The target is the Toprim domain of RecR, a recombination protein from Hydrogenovibrio crunogenus.

Target sequence: DQLCIVETPTDVVAIEQSGIYKGQYFVLMGHLSPIDGIGPDELGLPILRDRLAQGEIQELILATNPTVEGEATAHYIQQMAIEFNISVTRLAQGIP

The site centres on the target strand running from Q24 to V27, together with helical stretches that carry V12 and E16, and P46, I47 and R51. The binder is a nanobody that meets this surface with its CDR3 loop and part of its framework.

Starting nanobody: EVQLVESGGGVVQPGGSLRLSCAASGFPLSDADNYWYRQAAGIERELIASISIGGKTKYVDSVKGRFTISRDNSENTMYLQMNSLRAEDTGLYYCASLLSVRVRGRRVDYAYWGQGTLVTVSS

This is the structural model for those sequences.
């Protein structure tokens, strides 16, 4: 199964409009932000890690925003996913 | 607004008991998988107990037989009963929920997280 990681519910709508992606979503409801005091725990990433540990997901698609915060969030999640041997793809461009 | 609020933490002697509560607002806990995590200083948060939408419970080995997770859907609150507490149980305890919905046939998960309640086990 595929799991797409996005920052907001609006991102789900945008990706669905493309009609290409047929997998599941995990909505972070934010991004890593040292300035706002939002670290991995505050963003809920341990829940995502436990979801990945279940072994259902073979491909993780990182669709956080192309911002400093979105790239930092994607990088952290990619490092977390290494221990589960999951194929990780980072979307380099936004989807209208 | 979605909110999870933990309570019930405190100082307790080894061998003692505590009952933690996690009150949810903004969504029904019955529609989510629910979790308790704990975090000792300098360590990543550790999943210790879960209760699924269907009521199935799971525990890590270090707490099996000592901790019991439960959920009261009428109060929209979940609980962690902690018995036979040990010094290594000291830490911040967080509740969390994974709310799963269908959006145009696709599963969409939302992760919500509480602020934590401190449990200290010391003589």
């Amino acid at each position: 199964d595929q799991l797409c990681i996005v920052e907001t519910p609006t991102d789900v709508v945008a990706i669905e409009q493309s009609g290409i992606y047929k997998g599941q979503y995990f909505v972070l409801m934010g991004h890593l932000s040292p300035i706002d005091g939002i670290g991995p725990d505050e963003l809920g990433l341990p829940i995502l890690r436990d979801r990945l540990a279940q072994g259902e997901i073979q491909e993780l698609i990182l669709a956080t925003n192309p911002t400093v915060e979105g790239e930092a969030t994607a990088h952290y999640i990619q490092q977390m996913a290494i221990e589960f041997n999951i194929s990780v793809t980072r979307l380099a461009q936004g989807i209208p | 607004e979605v909110q999870l609020v933990e309570s019930g933490g405190g100082v307790v002697q080894p061998g003692g008991s505590l009952r933690l509560s996690c009150a949810a607002s903004g969504f029904p806990l019955s529609d989510a998988d629910n979790y308790w995590y704990r975090q000792a200083a300098g360590i990543e948060r550790e999943l210790i107990a879960s209760i699924s939408i269907g009521g199935k419970t799971k525990y890590v080995d270090s707490v099996k037989g000592r901790f019991t997770i439960s959920r009261d859907n009428s109060e929209n609150t979940m609980y962690l009963q902690m018995n036979s507490l040990r010094a290594e149980d000291t830490g911040l305890y967080y509740c969390a929920s994974l709310l799963s919905v269908r959006v145009r046939g696709r599963r969409v998960d939302y992760a919500y997280w509480g602020q934590g309640t401190l449990v200290t086990v010391s003589s």

Residues are numbered sequentially along each chain, not by an antibody scheme. Every structure and outcome here is computed, and none comes from an experiment. Each design makes its swaps in the best nanobody so far, called the working design, and is compared with it.

What happens with K56R/Y110F?

The prediction is essentially unchanged, so neither swap is kept. Binder position 56, in CDR2, has no stable target contact with either side chain. In CDR3, phenylalanine retains tyrosine's contacts with target V27 and M29 and adds P9. Binder R45 gains a salt bridge to target E42, while some packing against target P46 and I47 is lost.

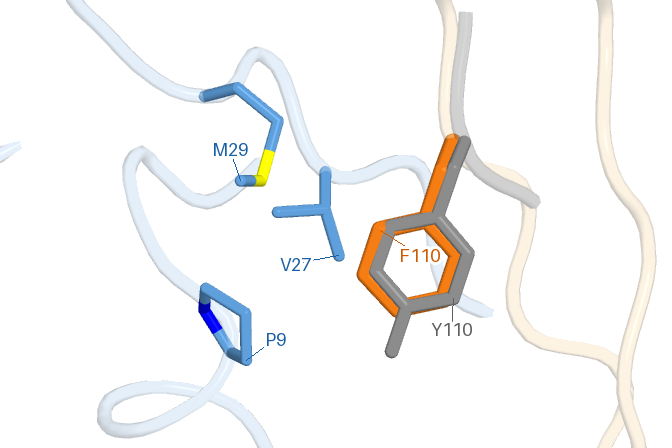
Y110F beside target P9, V27 and M29, with the old side chain gray, the new one orange and target residues blue. Here and below, any dashes link polar atoms that lie close in one sampled model; the text counts only contacts that most of the models share.

How does R106T fare?

It is predicted to impair binding and is dropped. This CDR3 arginine lies against target E16, K22 and Y25, forming a salt bridge with E16 and a hydrogen bond to the K22 backbone. The threonine version cannot be placed reliably, so its contacts are unknown.

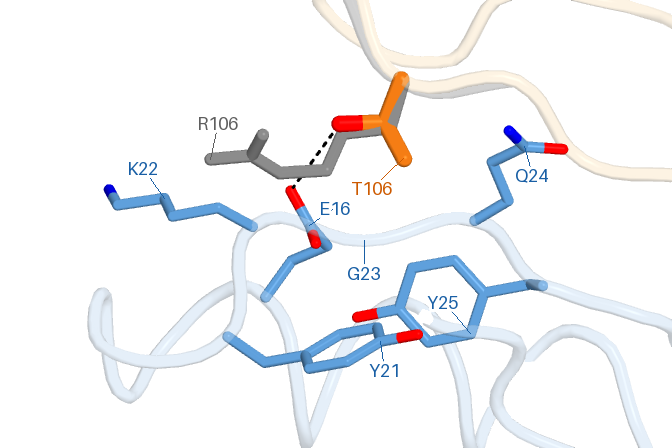
R106T with target E16 and Y21 through Y25.

What does R107D do?

It underperforms in silico, and arginine stays. Binder R107, in CDR3, touches target Q24 and pairs backbone to backbone with Y25. Its charge sits near target R51, so aspartate might seem attractive, but the variant yields no dependable structure to explain the result.

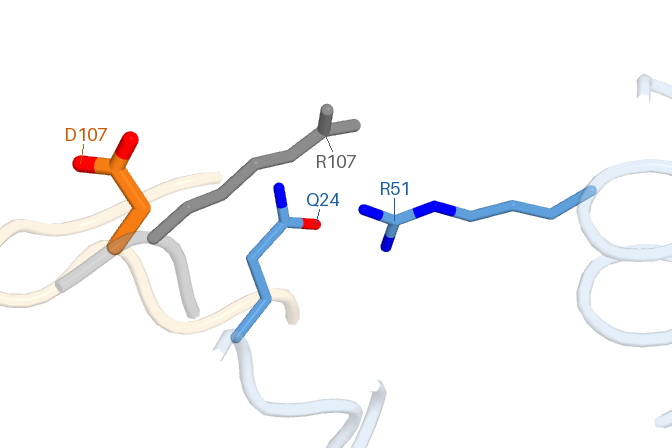
R107D with target Q24 and R51.

What about proline, in R106P?

The swap is predicted to be harmless, though it is not adopted. Proline still rests against target E16 and Y25 but gives up the salt bridge and the contact with K22, including a nearby like charge. The salt bridge thus appears dispensable, and its loss alone would not explain threonine's result.

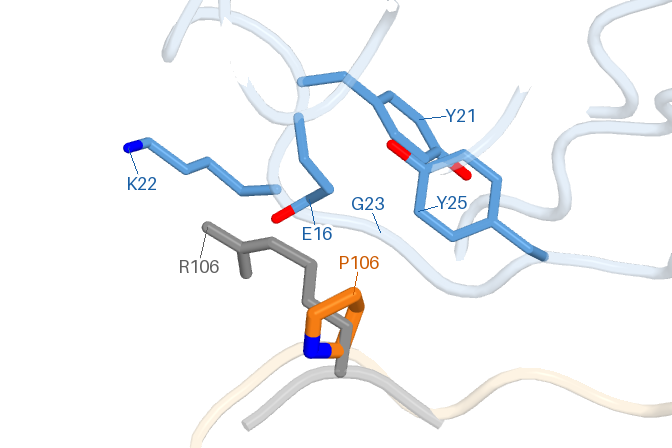
R106P with target E16, Y21, K22, G23 and Y25.

How does the calculation treat L98Y?

It strongly disfavors the swap, so leucine remains. Binder L98, early in CDR3, nestles against target F26 and I47. Tyrosine has no trustworthy modelled position, but its larger, polar-tipped ring may fit this hydrophobic patch poorly.

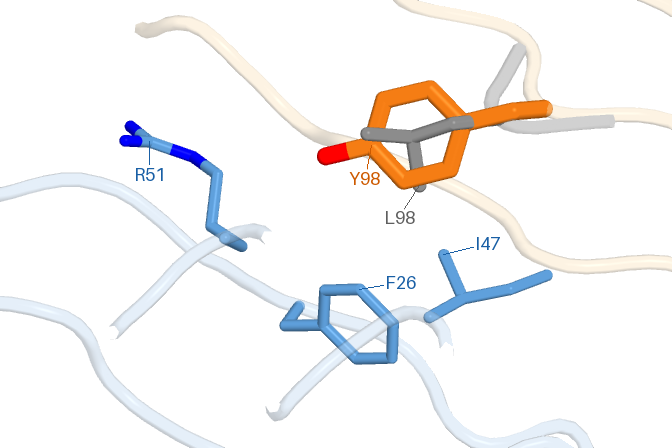
L98Y with target F26, I47 and R51.

What comes of Y110I?

The design comes out about level and is set aside. Isoleucine touches target V27 and M29 as tyrosine does, although binder A96 and A111 lose contact with target I47. An aromatic ring seems unnecessary here.

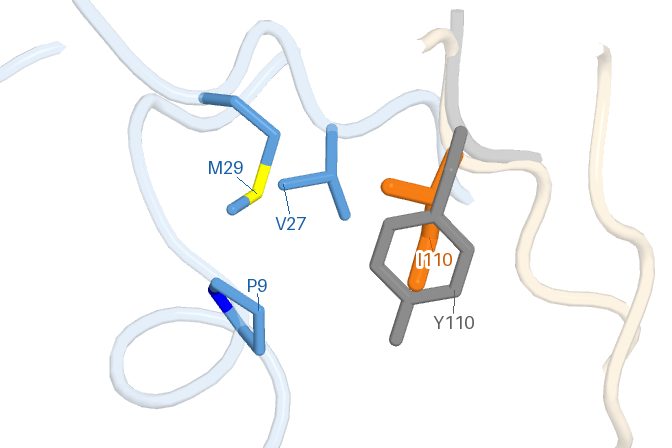
Y110I with target P9, V27 and M29.

What is the effect of V103Y?

It is predicted to improve binding and enters the working design. Valine at this CDR3 position has no lasting target contact, whereas tyrosine reaches V12, V13 and E16 on a target helix. Covering that surface probably outweighs losing binder Q39's hydrogen bond to target D41 and binder A111's contact with target F26.

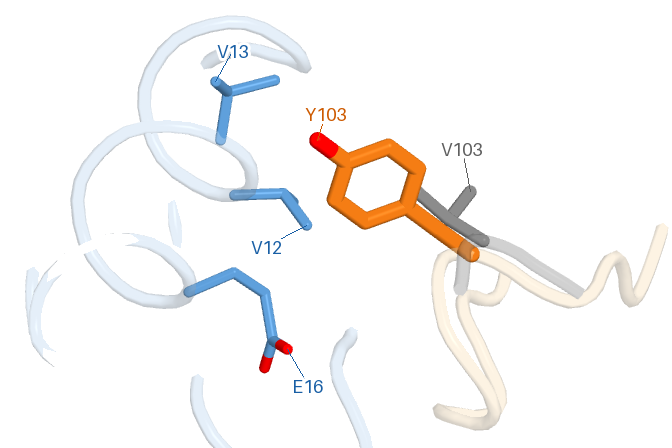
V103Y with target V12, V13 and E16.

How does R107Y compare?

It makes little difference in silico and is not kept. The backbone hydrogen bond to target Y25 survives, while the Q24 contact and the like-charge pairing with R51 disappear. Binder Y103 also loses target V13. Position 107 apparently needs no positive charge, despite the result with aspartate.

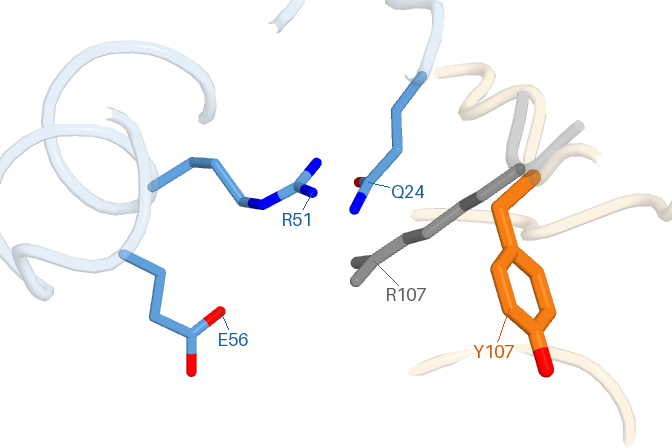
R107Y with target Q24, R51 and E56.

And lysine, in Y110K?

The calculation is indifferent, so tyrosine stays. Lysine keeps target V27 but loses M29, while binder Y37 and Q39 gain hydrogen bonds to the target's P46 backbone and D41, respectively. Binder position 110 seems to accept quite varied chemistry.

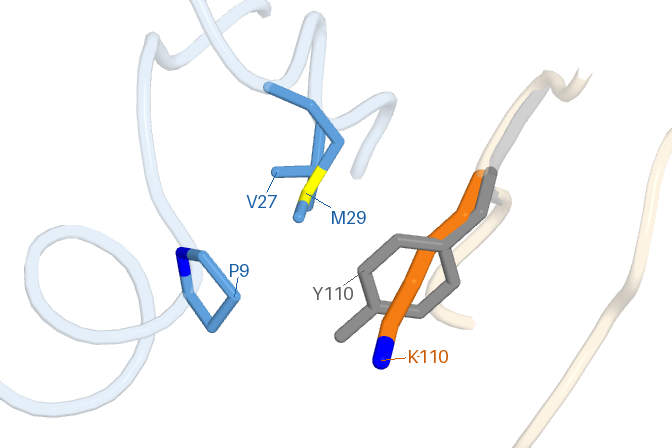
Y110K with target P9, V27 and M29.

Where does A96L land?

It comes out behind in the prediction and is discarded. Alanine, at the base of CDR3, only grazes target I47, and leucine makes fuller contact. Elsewhere, binder Y103 loses target V13 and binder R106 loses packing with target E16 and Y25, though new contacts appear, including a salt bridge from binder R104 to target E16. The extra bulk may displace the loop.

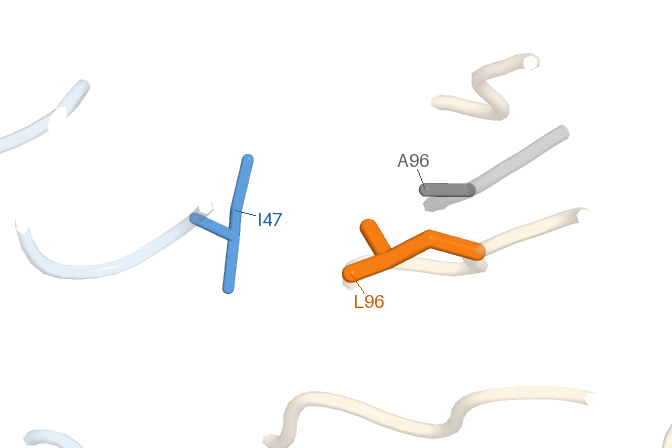
A96L with target I47.

What follows from S97R/V108T?

The pair is predicted to be very harmful and is rejected. Before these CDR3 swaps, binder S97 just brushes target I47, and binder V108 sits against target V12 and Y25. Neither replacement can be located with confidence. Crowding or added polarity could be responsible, and the design does not separate the two swaps.

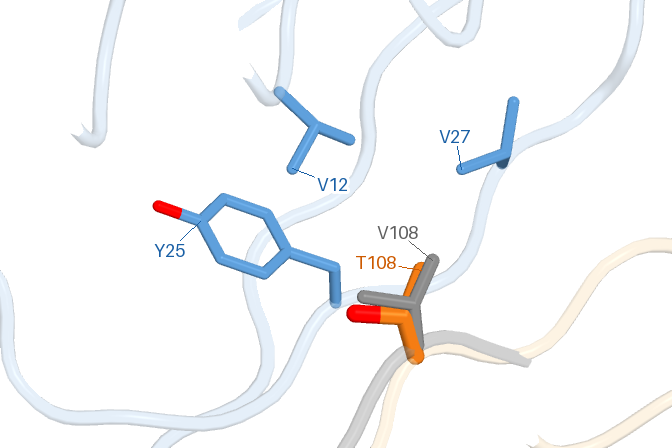
V108T with target V12, Y25 and V27.

How does D109L fare?

It comes out far ahead in the prediction and joins the working design. Like aspartate, leucine at this CDR3 position forms backbone hydrogen bonds with target Y25 and V27 and touches F26, but it forfeits the salt bridge to R51. A plausible reading is that a hydrophobic side chain suits the F26 surface better than a charge that must shed water to sit there.

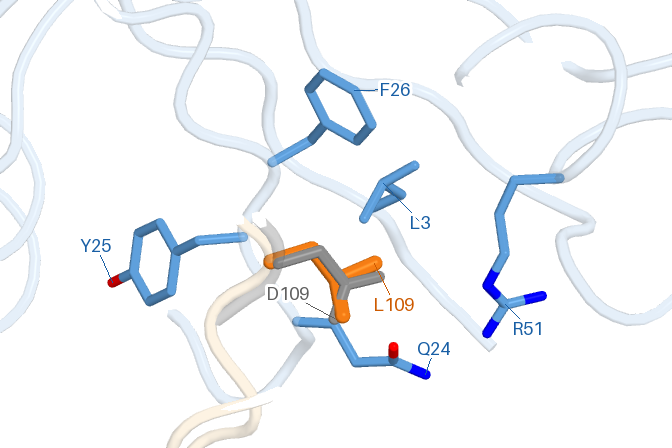
D109L with target L3, Q24, Y25, F26 and R51.

What does V108D do?

It is predicted to impair binding severely, so valine is retained. Aspartate keeps valine's contact with target Y25 but loses V12, and binder Y103 comes away from target V12, V13 and E16. A charge on this hydrophobic surface probably unsettles the neighbouring part of the loop too.

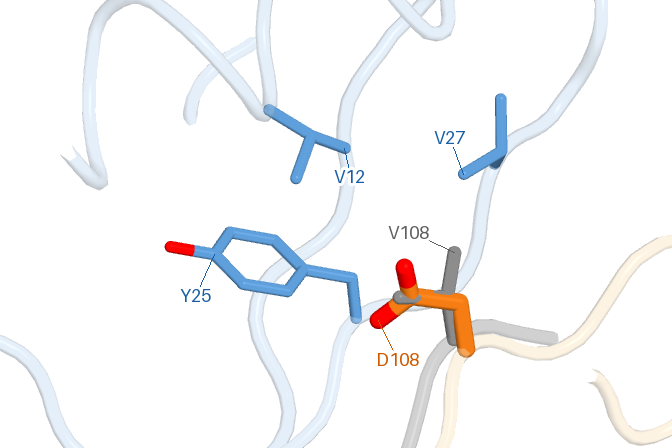
V108D with target V12, Y25 and V27.

What happens with Y110F/A111W?

The design outperforms in silico, and both swaps are carried forward. Alanine at CDR3 position 111 touches target F26 and I47. Tryptophan adds L28, E42, L43 and G44, with hydrogen bonds to the target backbone at V27, L28 and L43. Binder F110 keeps target V27 but loses M29, and binder L47 and L98 gain contacts with target D50 and R51, respectively. Tryptophan's broad reach may contribute, but neither swap is tested alone, so the gain belongs to the pair.

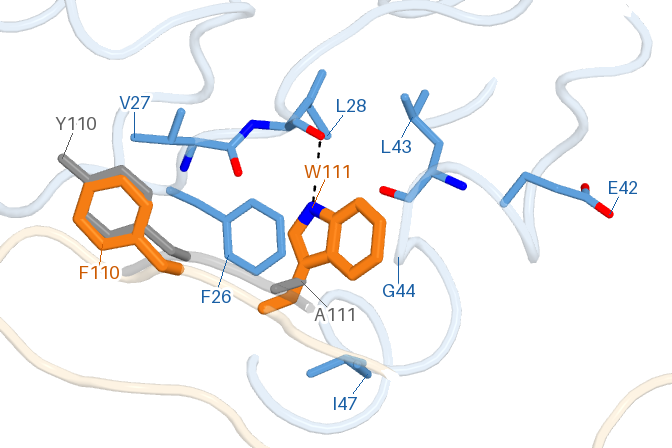
Y110F/A111W with target F26, V27, L28, E42, L43, G44 and I47.

How does A96V/W111Y compare?

It is heavily disfavored by the calculation, leaving the working design unchanged. Valine touches target I47 as alanine does. Tyrosine keeps much of tryptophan's footprint but loses target E42 and the hydrogen bond to V27. Binder R45 and W113 also lose their polar links to target D41, and binder L98 loses target R51. Bulk at 96 would fit the earlier leucine result, but either swap could be the cause.

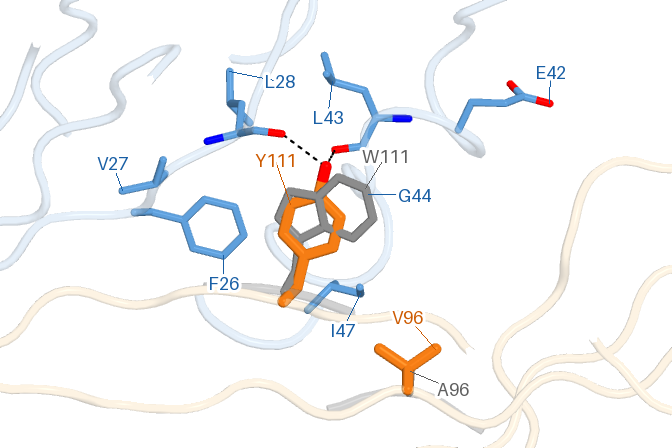
A96V/W111Y with target F26, V27, L28, E42, L43, G44 and I47.

What is the effect of A32S?

It is predicted to be neutral and is not adopted. Neither alanine nor serine at this CDR1 position makes sustained contact with the target, which probably explains why.

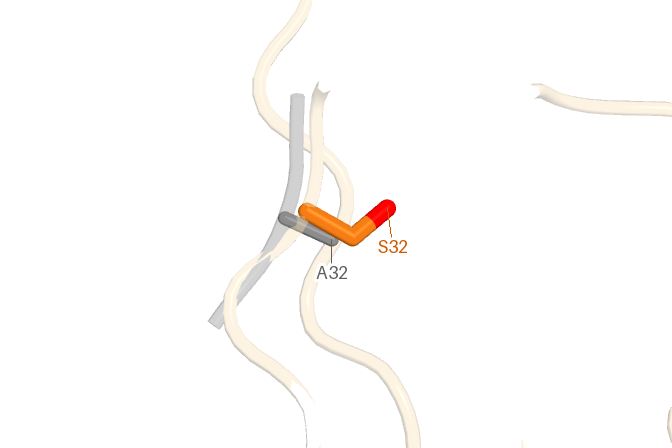
A32S, with no target residue close enough to be drawn.

The best design overall carries V103Y/D109L/Y110F/A111W. It comes out far ahead of the start in the prediction, with a confidently modelled interface.

Its sequence: EVQLVESGGGVVQPGGSLRLSCAASGFPLSDADNYWYRQAAGIERELIASISIGGKTKYVDSVKGRFTISRDNSENTMYLQMNSLRAEDTGLYYCASLLSVRYRGRRVLFWYWGQGTLVTVSS

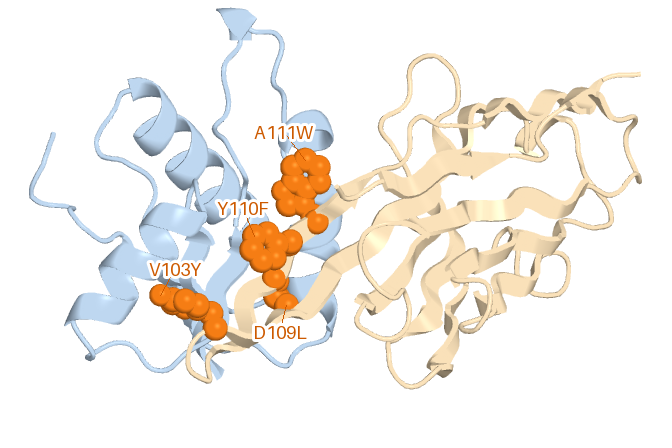
The whole final complex, with the target pale blue, the binder pale orange and side chains that differ from the start as orange spheres.

What, then, does this target want from a binder?

The predictions favor a CDR3 that pairs its backbone with target Y25 and V27, through binder positions 107 and 109, and covers the surrounding surface with largely hydrophobic side chains. On the binder, that means valine at 108, leucines at 98 and 109 against target F26, and tyrosine at 103 on the helix bearing target V12. Tryptophan at binder 111 is favored together with phenylalanine at 110, an otherwise tolerant position. Framework residues Y37, R45, L47 and W113 complete the modelled interface around target D41, P46, I47 and D50, though no swap tests them.

The calculations argue against aspartate at binder positions 107 to 109, threonine at 106, tyrosine at 98 and leucine in place of the small A96, as well as the pairs S97R/V108T and A96V/W111Y. The salt bridges from binder 106 and 109 appear expendable, and well-fitted nonpolar contact seems to matter more.